A loop phenylalanine, set between a glutamate and a glycine, marks the binding site on the target, an SMI1 / KNR4 family protein from Campylobacter. Beside it lies a hydrophobic patch with a charged rim. All structures and outcomes here are computed predictions, not assay measurements.

Target sequence: MEWKYVKNTTIDRILEVEKQYNIKLPEDLKQCILSYNNGRPSYNIFDTQKTKNRTIKKLLSYNKEDKENIFTFANIIGEENKNCFPIAIDEFGNFICLQDNKIVLWLHETASVEFIANSFNEFLELLHK

Starting minibinder, the initial lead: MDREEERREKEKRIEYFERKVRELERRMRSGGNRERYARLLAHYRLMLIFLYSELEEDEEEEQ

Backbone model:
Amino acid sequence: MEWKYVKNTTIDRILEVEKQYNIKLPEDLKQCILSYNNGRPSYNIFDTQKTKNRTIKKLLSYNKEDKENIFTFANIIGEENKNCFPIAIDEFGNFICLQDNKIVLWLHETASVEFIANSFNEFLELLHK
Amino acid sequence: MDREEERREKEKRIEYFERKVRELERRMRSGGNRERYARLLAHYRLMLIFLYSELEEDEEEEQ
Repeated sequence: MEWKYVKNTTIDRILEVEKQYNIKLPEDLKQCILSYNNGRPSYNIFDTQKTKNRTIKKLLSYNKEDKENIFTFANIIGEENKNCFPIAIDEFGNFICLQDNKIVLWLHETASVEFIANSFNEFLELLHK
Repeated sequence: MDREEERREKEKRIEYFERKVRELERRMRSGGNRERYARLLAHYRLMLIFLYSELEEDEEEEQ
């Protein structure tokens, strides 16, 4: 799988996000962020438990200076769903989120959640053309 | 996806969000849950801001 538009980040910036939002990110997710921050995966189609042919646009950036970053979007979900932390965005403004160490899709128009995978690496394995 | 297809996809997303904004503005004028509609409207407008910015950056890089 190829990743485009990567903007490198640092472990310190990831640690800053963990501290600011009082969250512990899974190790598999941190390794992906370190390698592919802000990246758009070439295989971008996945199914949720409820819906086929969802897409991922990109990973949200851990750099404050980047557009579509964690800091801009983390508060949007927080008022409606405390257990849901955004890690990626789709083309329609929905978020792929970490929830109770699982990967879910948060649908912004309804504030509802659809299950995707039990881990971030499992989510990446679901991505296809 | 080459650059031209990516630009078309961004333009399609812009049209989508612009339509959503117009629909919400009409709903807010006719009543209903104004707080919920205002949050959705803010979300759609933020998506537009990022998409317009991406198109502007792409045009600058091509020049």

If this two-helix binder is given Ala42Gly and Leu48Ile, it is predicted to bind the target far better. Neither helix 2 position holds a steady contact before or after, so local contacts do not explain the gain. Elsewhere, some contacts lapse, while binder Tyr16 and Arg39 gain hydrogen bonds to target His108 and the Ile76 backbone, respectively. Both substitutions enter the current lead.

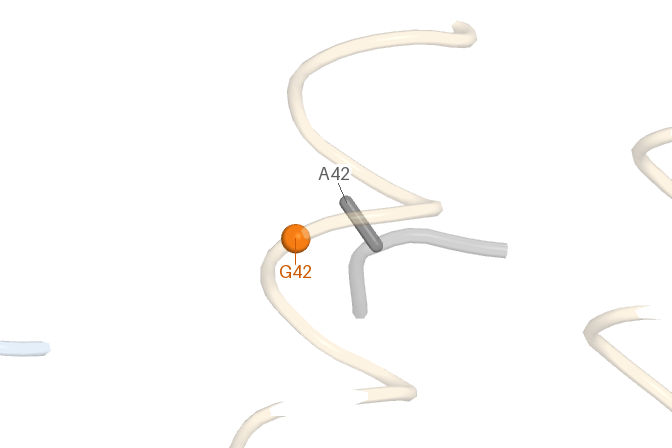
Ala42Gly is shown with the old residue gray and the new orange; target residues, otherwise blue, are too distant to appear. Each close-up shows one of several predicted models, with close polar atoms joined by dashes; the text goes by what most predictions agree on, which may be fewer bonds.

The Phe17Met/Leu40Arg variant is predicted to be a far weaker binder than the current lead. Met17 keeps contact with target Phe92 but loses Gly93, suggesting that a flat ring fits this loop better. The new arginine forms a salt bridge with target Glu109, but both recently gained hydrogen bonds disappear.

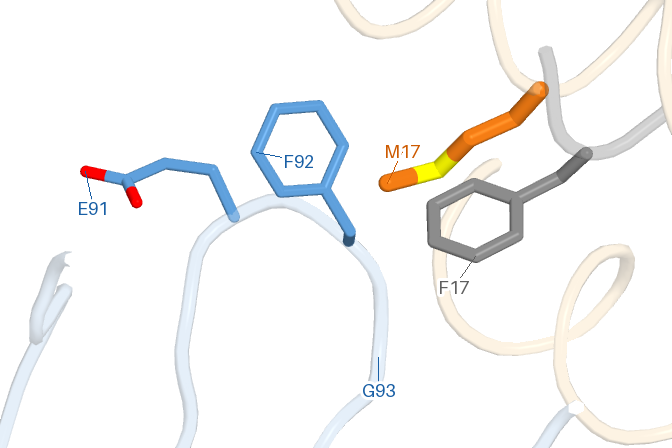
Phe17Met is shown beside target Glu91, Phe92 and Gly93.

In the Arg36Asn/Glu57Asp variant, predicted recognition of the target is poorer than in the current lead. Asp57 preserves the salt bridge to target Lys67. Asn36 loses arginine's hydrogen bond to the target Glu109 backbone, plausibly for lack of reach.

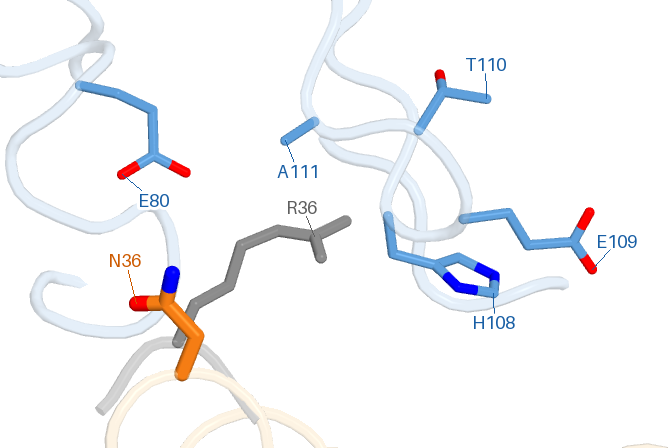
Arg36Asn is shown with target Glu80, Glu109 and Ala111.

Given Tyr16Ile, Arg39Asp and Phe50Leu, the binder is expected to bind far worse. No reliable pose emerges, leaving only the old contacts as evidence. The substitutions remove rings that rest against target Phe92 and Phe73, and put an acid where binder Arg39 pairs with target Glu80, which may cause repulsion.

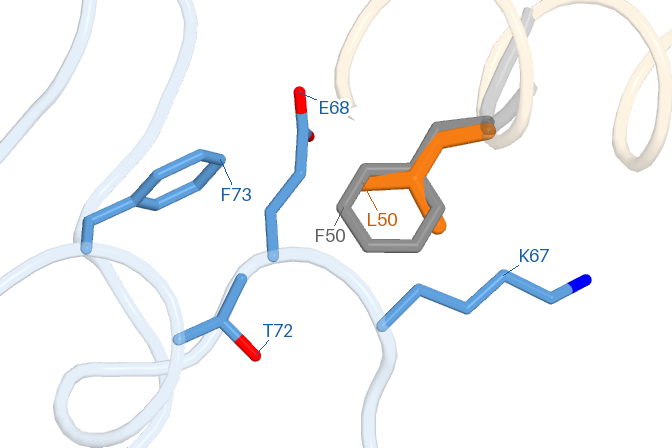
Phe50Leu is overlaid on the earlier pose beside target Lys67, Glu68, Thr72 and Phe73.

The His43Phe/Glu62Ala variant is modelled as a weaker binder than the current lead. Binder His43 sits among target Phe73, Ile76 and Phe95 and hydrogen-bonds to the Gly93 backbone. Phenylalanine occupies much the same patch but cannot make that bond, a possible cost. Position 62 has no lasting contact in either form.

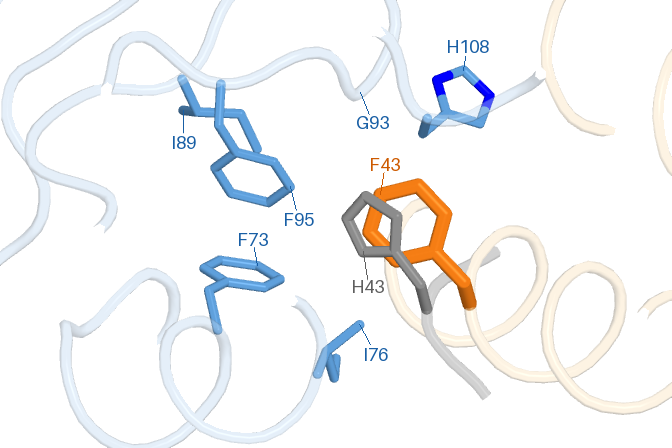
His43Phe is shown among target Phe73, Ile76, Gly93 and Phe95.

In the Tyr16His/Leu40Pro/Glu54Arg variant, computed recognition is far poorer, and the binder cannot be placed with confidence. Binder Glu54 normally pairs with target Arg40 and Lys57, which would probably repel an arginine. Proline may also distort helix 2, and histidine offers target Phe92 a smaller ring.

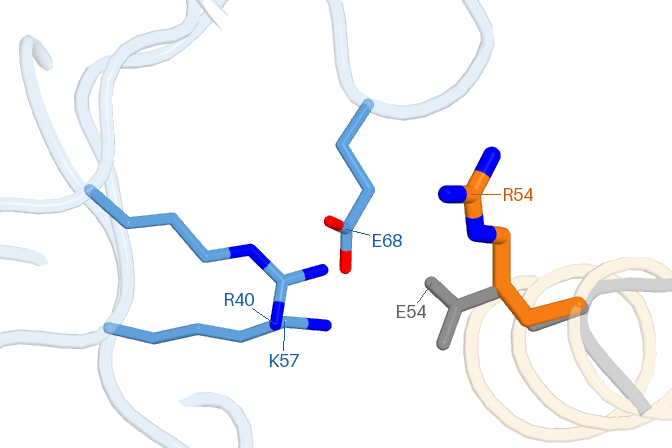
Glu54Arg is overlaid on the earlier pose near target Arg40, Lys57 and Glu68.

If the binder receives Phe17Thr, Lys20Arg and Phe50Trp, it is predicted to bind far worse. The new contacts are uncertain. Threonine removes a ring from target Phe92 and Gly93, and tryptophan may be too bulky beside target Phe73, whereas arginine retains the charge that suits target Glu109.

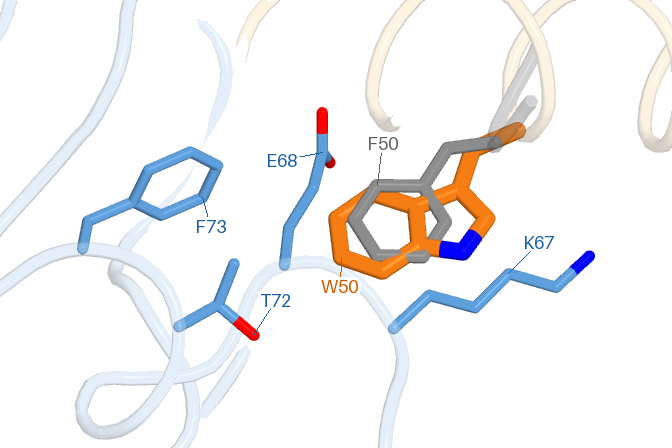
Phe50Trp is shown with target Lys67, Glu68, Thr72 and Phe73.

The Lys20Tyr/His43Ser variant is expected to be a weaker binder than the current lead. Tyr20 trades the salt bridge with target Glu109 for a hydrogen bond to His108. Ser43 still touches target Phe73 and Ile76 but loses Phe95 and the Gly93 bond, so it probably underfills the patch.

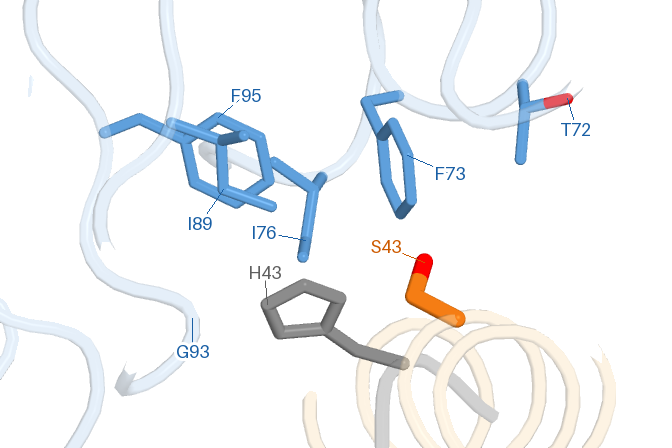
His43Ser is shown among target Phe73, Ile76, Gly93 and Phe95.

In the Tyr16Phe/Leu40Met/His43Phe variant, predicted recognition is far poorer. Met40 reaches target Glu109, where leucine only grazes Trp106 and His108. Both new phenylalanines keep hydrophobic contacts, but the hydrogen bonds to target His108 and Gly93 are gone, suggesting that the original rings' polar atoms contribute.

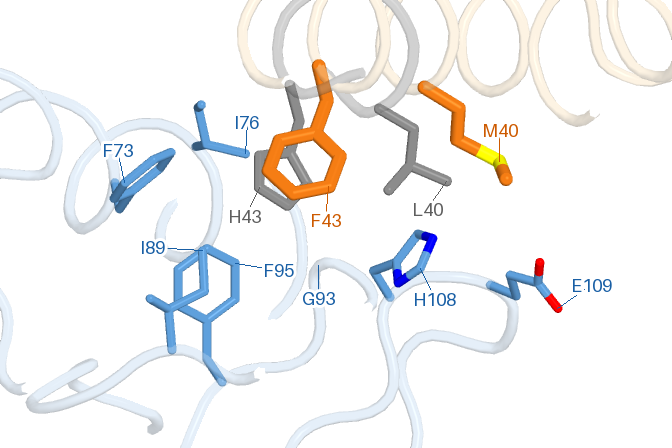
His43Phe and Leu40Met are shown with target Phe73, Gly93, Phe95, His108 and Glu109.

Given Arg13Ile and Lys20Met, the binder is expected to bind better. Position 13 shifts its contact from target Glu91 to Phe92. Met20 lies against target Glu109 without the former salt bridge, and binder Tyr16 gains packing against target His108. A less charged helix 1 face may suit these aromatic loop residues, although neither substitution is tested alone. Both join the current lead.

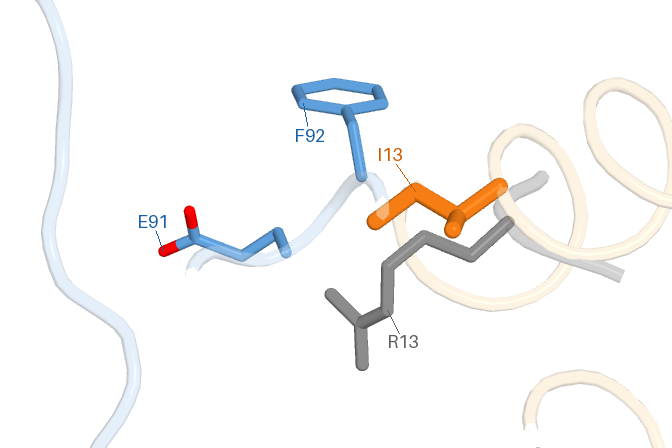
Arg13Ile is shown beside target Glu91 and Phe92.

The His43Phe/Ser53Asp variant is predicted to bind about as well as the current lead and is not retained. Phe43 again loses the bond to target Gly93 but adds contact with Ile89. Asp53 turns a hydrogen bond with target Lys67 into a salt bridge, while binder Glu54 loses its bridge to target Lys57. Gains and losses may cancel.

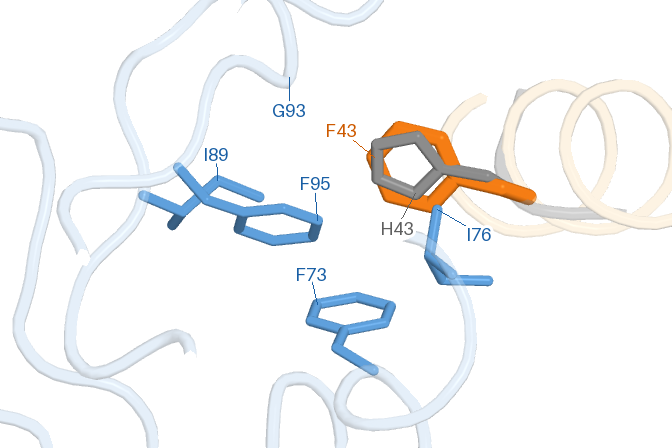
His43Phe is shown among target Phe73, Ile76, Ile89, Gly93 and Phe95.

In the Phe50Tyr/Glu54Ser variant, modelled recognition is far poorer, with no dependable pose. Serine cannot replace the salt bridges to target Arg40 and Lys57, and the added hydroxyl may fit badly where binder Phe50 meets target Lys67, Glu68 and Phe73. Either could be responsible.

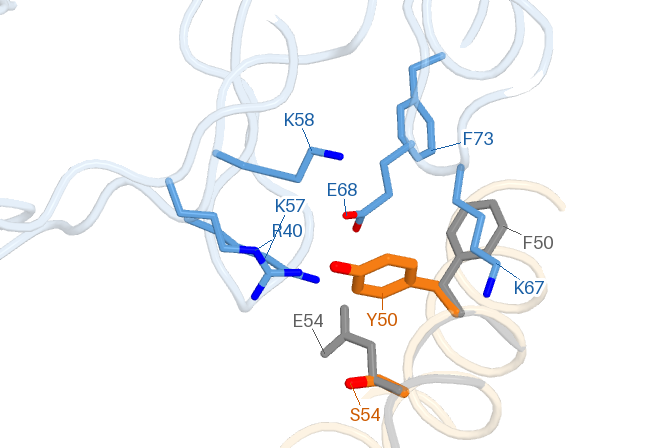
Phe50Tyr and Glu54Ser are overlaid on the earlier pose near target Arg40, Lys57, Glu68 and Phe73.

If the binder is given Met20Pro, Arg39Glu and Phe50Tyr, it is predicted to bind far worse. Its placement is again unresolved. Proline may disrupt helix 1 opposite target Glu109, and Glu39 would face the like charge of target Glu80, so the effect of tyrosine near target Phe73 remains unclear.

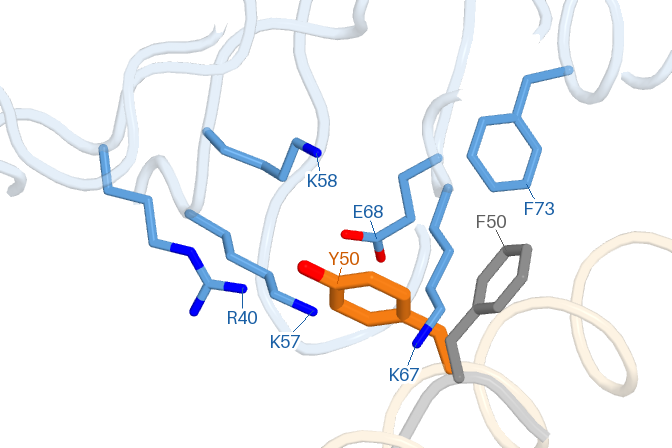
Phe50Tyr is overlaid on the earlier pose near target Lys67, Glu68 and Phe73.

The Leu24Ala/Ser53Asp/Glu62Ala variant is predicted to be a stronger binder than the current lead. Asp53 again forms a salt bridge with target Lys67, this time with binder His43 intact, and binder Met20 gains contact with target His108. The charge pair is a plausible contributor, but positions 24 and 62, which lack steady contacts, could act indirectly. All three substitutions are carried forward.

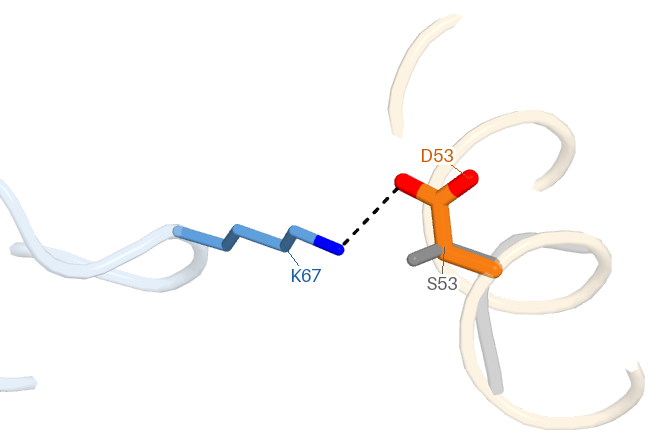
Ser53Asp is shown beside target Lys67.

In the Tyr16Arg/Arg36Lys/Leu40Val variant, computed recognition is far poorer than in the current lead. Arg16 pairs with target Glu109 but gives up tyrosine's contacts with Phe92 and His108. Lys36 loses the hydrogen bonds to the target His108 and Glu109 backbone, and Val40 loses leucine's marginal contacts. Positive charge alone appears insufficient at this loop.

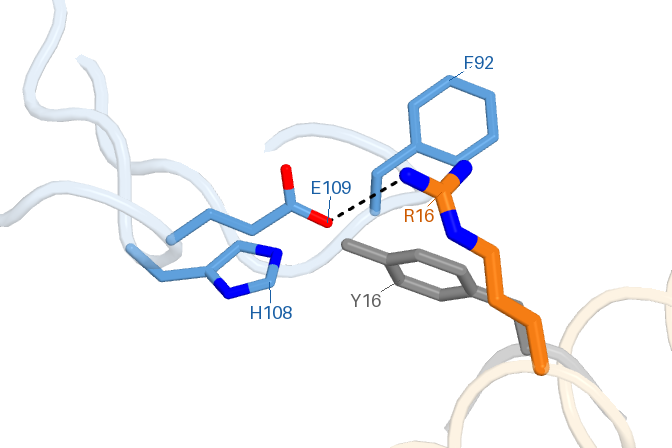
Tyr16Arg is shown with target Phe92, His108 and Glu109.

Given Ile13Leu, Phe50Ala and Asp53Tyr, the binder is expected to bind worse. Leu13 makes fuller contact with target Glu91 and Phe92, but Ala50 gives up nearly all the packing against target Lys67, Glu68 and Phe73. Tyr53 still touches target Lys67, which loses its salt bridges to binder positions 53 and 57. These losses probably outweigh any gain.

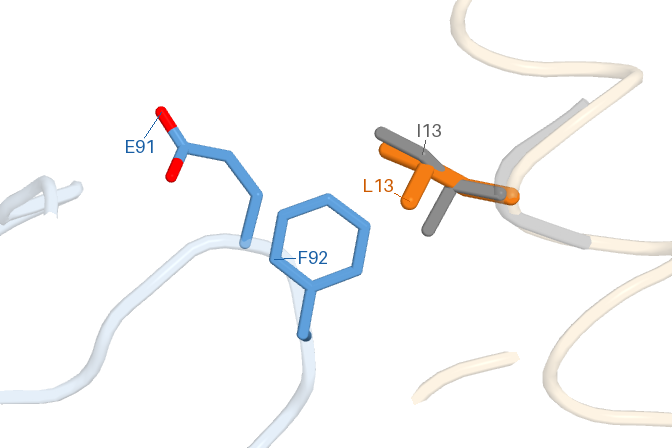
Ile13Leu is shown beside target Glu91 and Phe92.

The best design overall carries Arg13Ile, Lys20Met, Leu24Ala, Ala42Gly, Leu48Ile, Ser53Asp and Glu62Ala. It is predicted to bind far better than the start, with a confidently modelled interface.

Final sequence: MDREEERREKEKIIEYFERMVREAERRMRSGGNRERYARLLGHYRLMIIFLYDELEEDEEEAQ

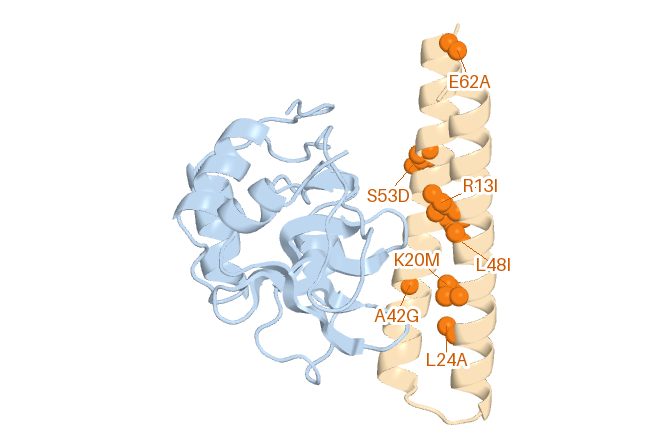
The final complex is shown with the target pale blue, the binder pale orange and the substituted side chains as orange spheres.

Because every variant combines substitutions, preferences at single positions are inferences. On binder helix 1, the predictions favor Tyr16 and Phe17 against target Phe92, with the tyrosine also hydrogen-bonding to target His108 and Glu109, and nonpolar side chains at 13 and 20. On helix 2, they favor His43, Met47 and Phe50 around target Phe73. Histidine both fills the patch and bonds to the target Gly93 backbone, although phenylalanine is tolerated in one combination. Binder Tyr44 also engages target His108 but, like Met47, is never varied.

At the rim, the predictions favor binder arginines at 36 and 39 to reach the target's backbone and Glu80, acids at 53 and 57 for target Lys67, and glutamate at 54 for target Arg40 and Lys57. They disfavor variants that reverse the charge at binder positions 39 or 54, put proline in either helix, shorten Arg36, or replace the rings at 16, 17 or 50.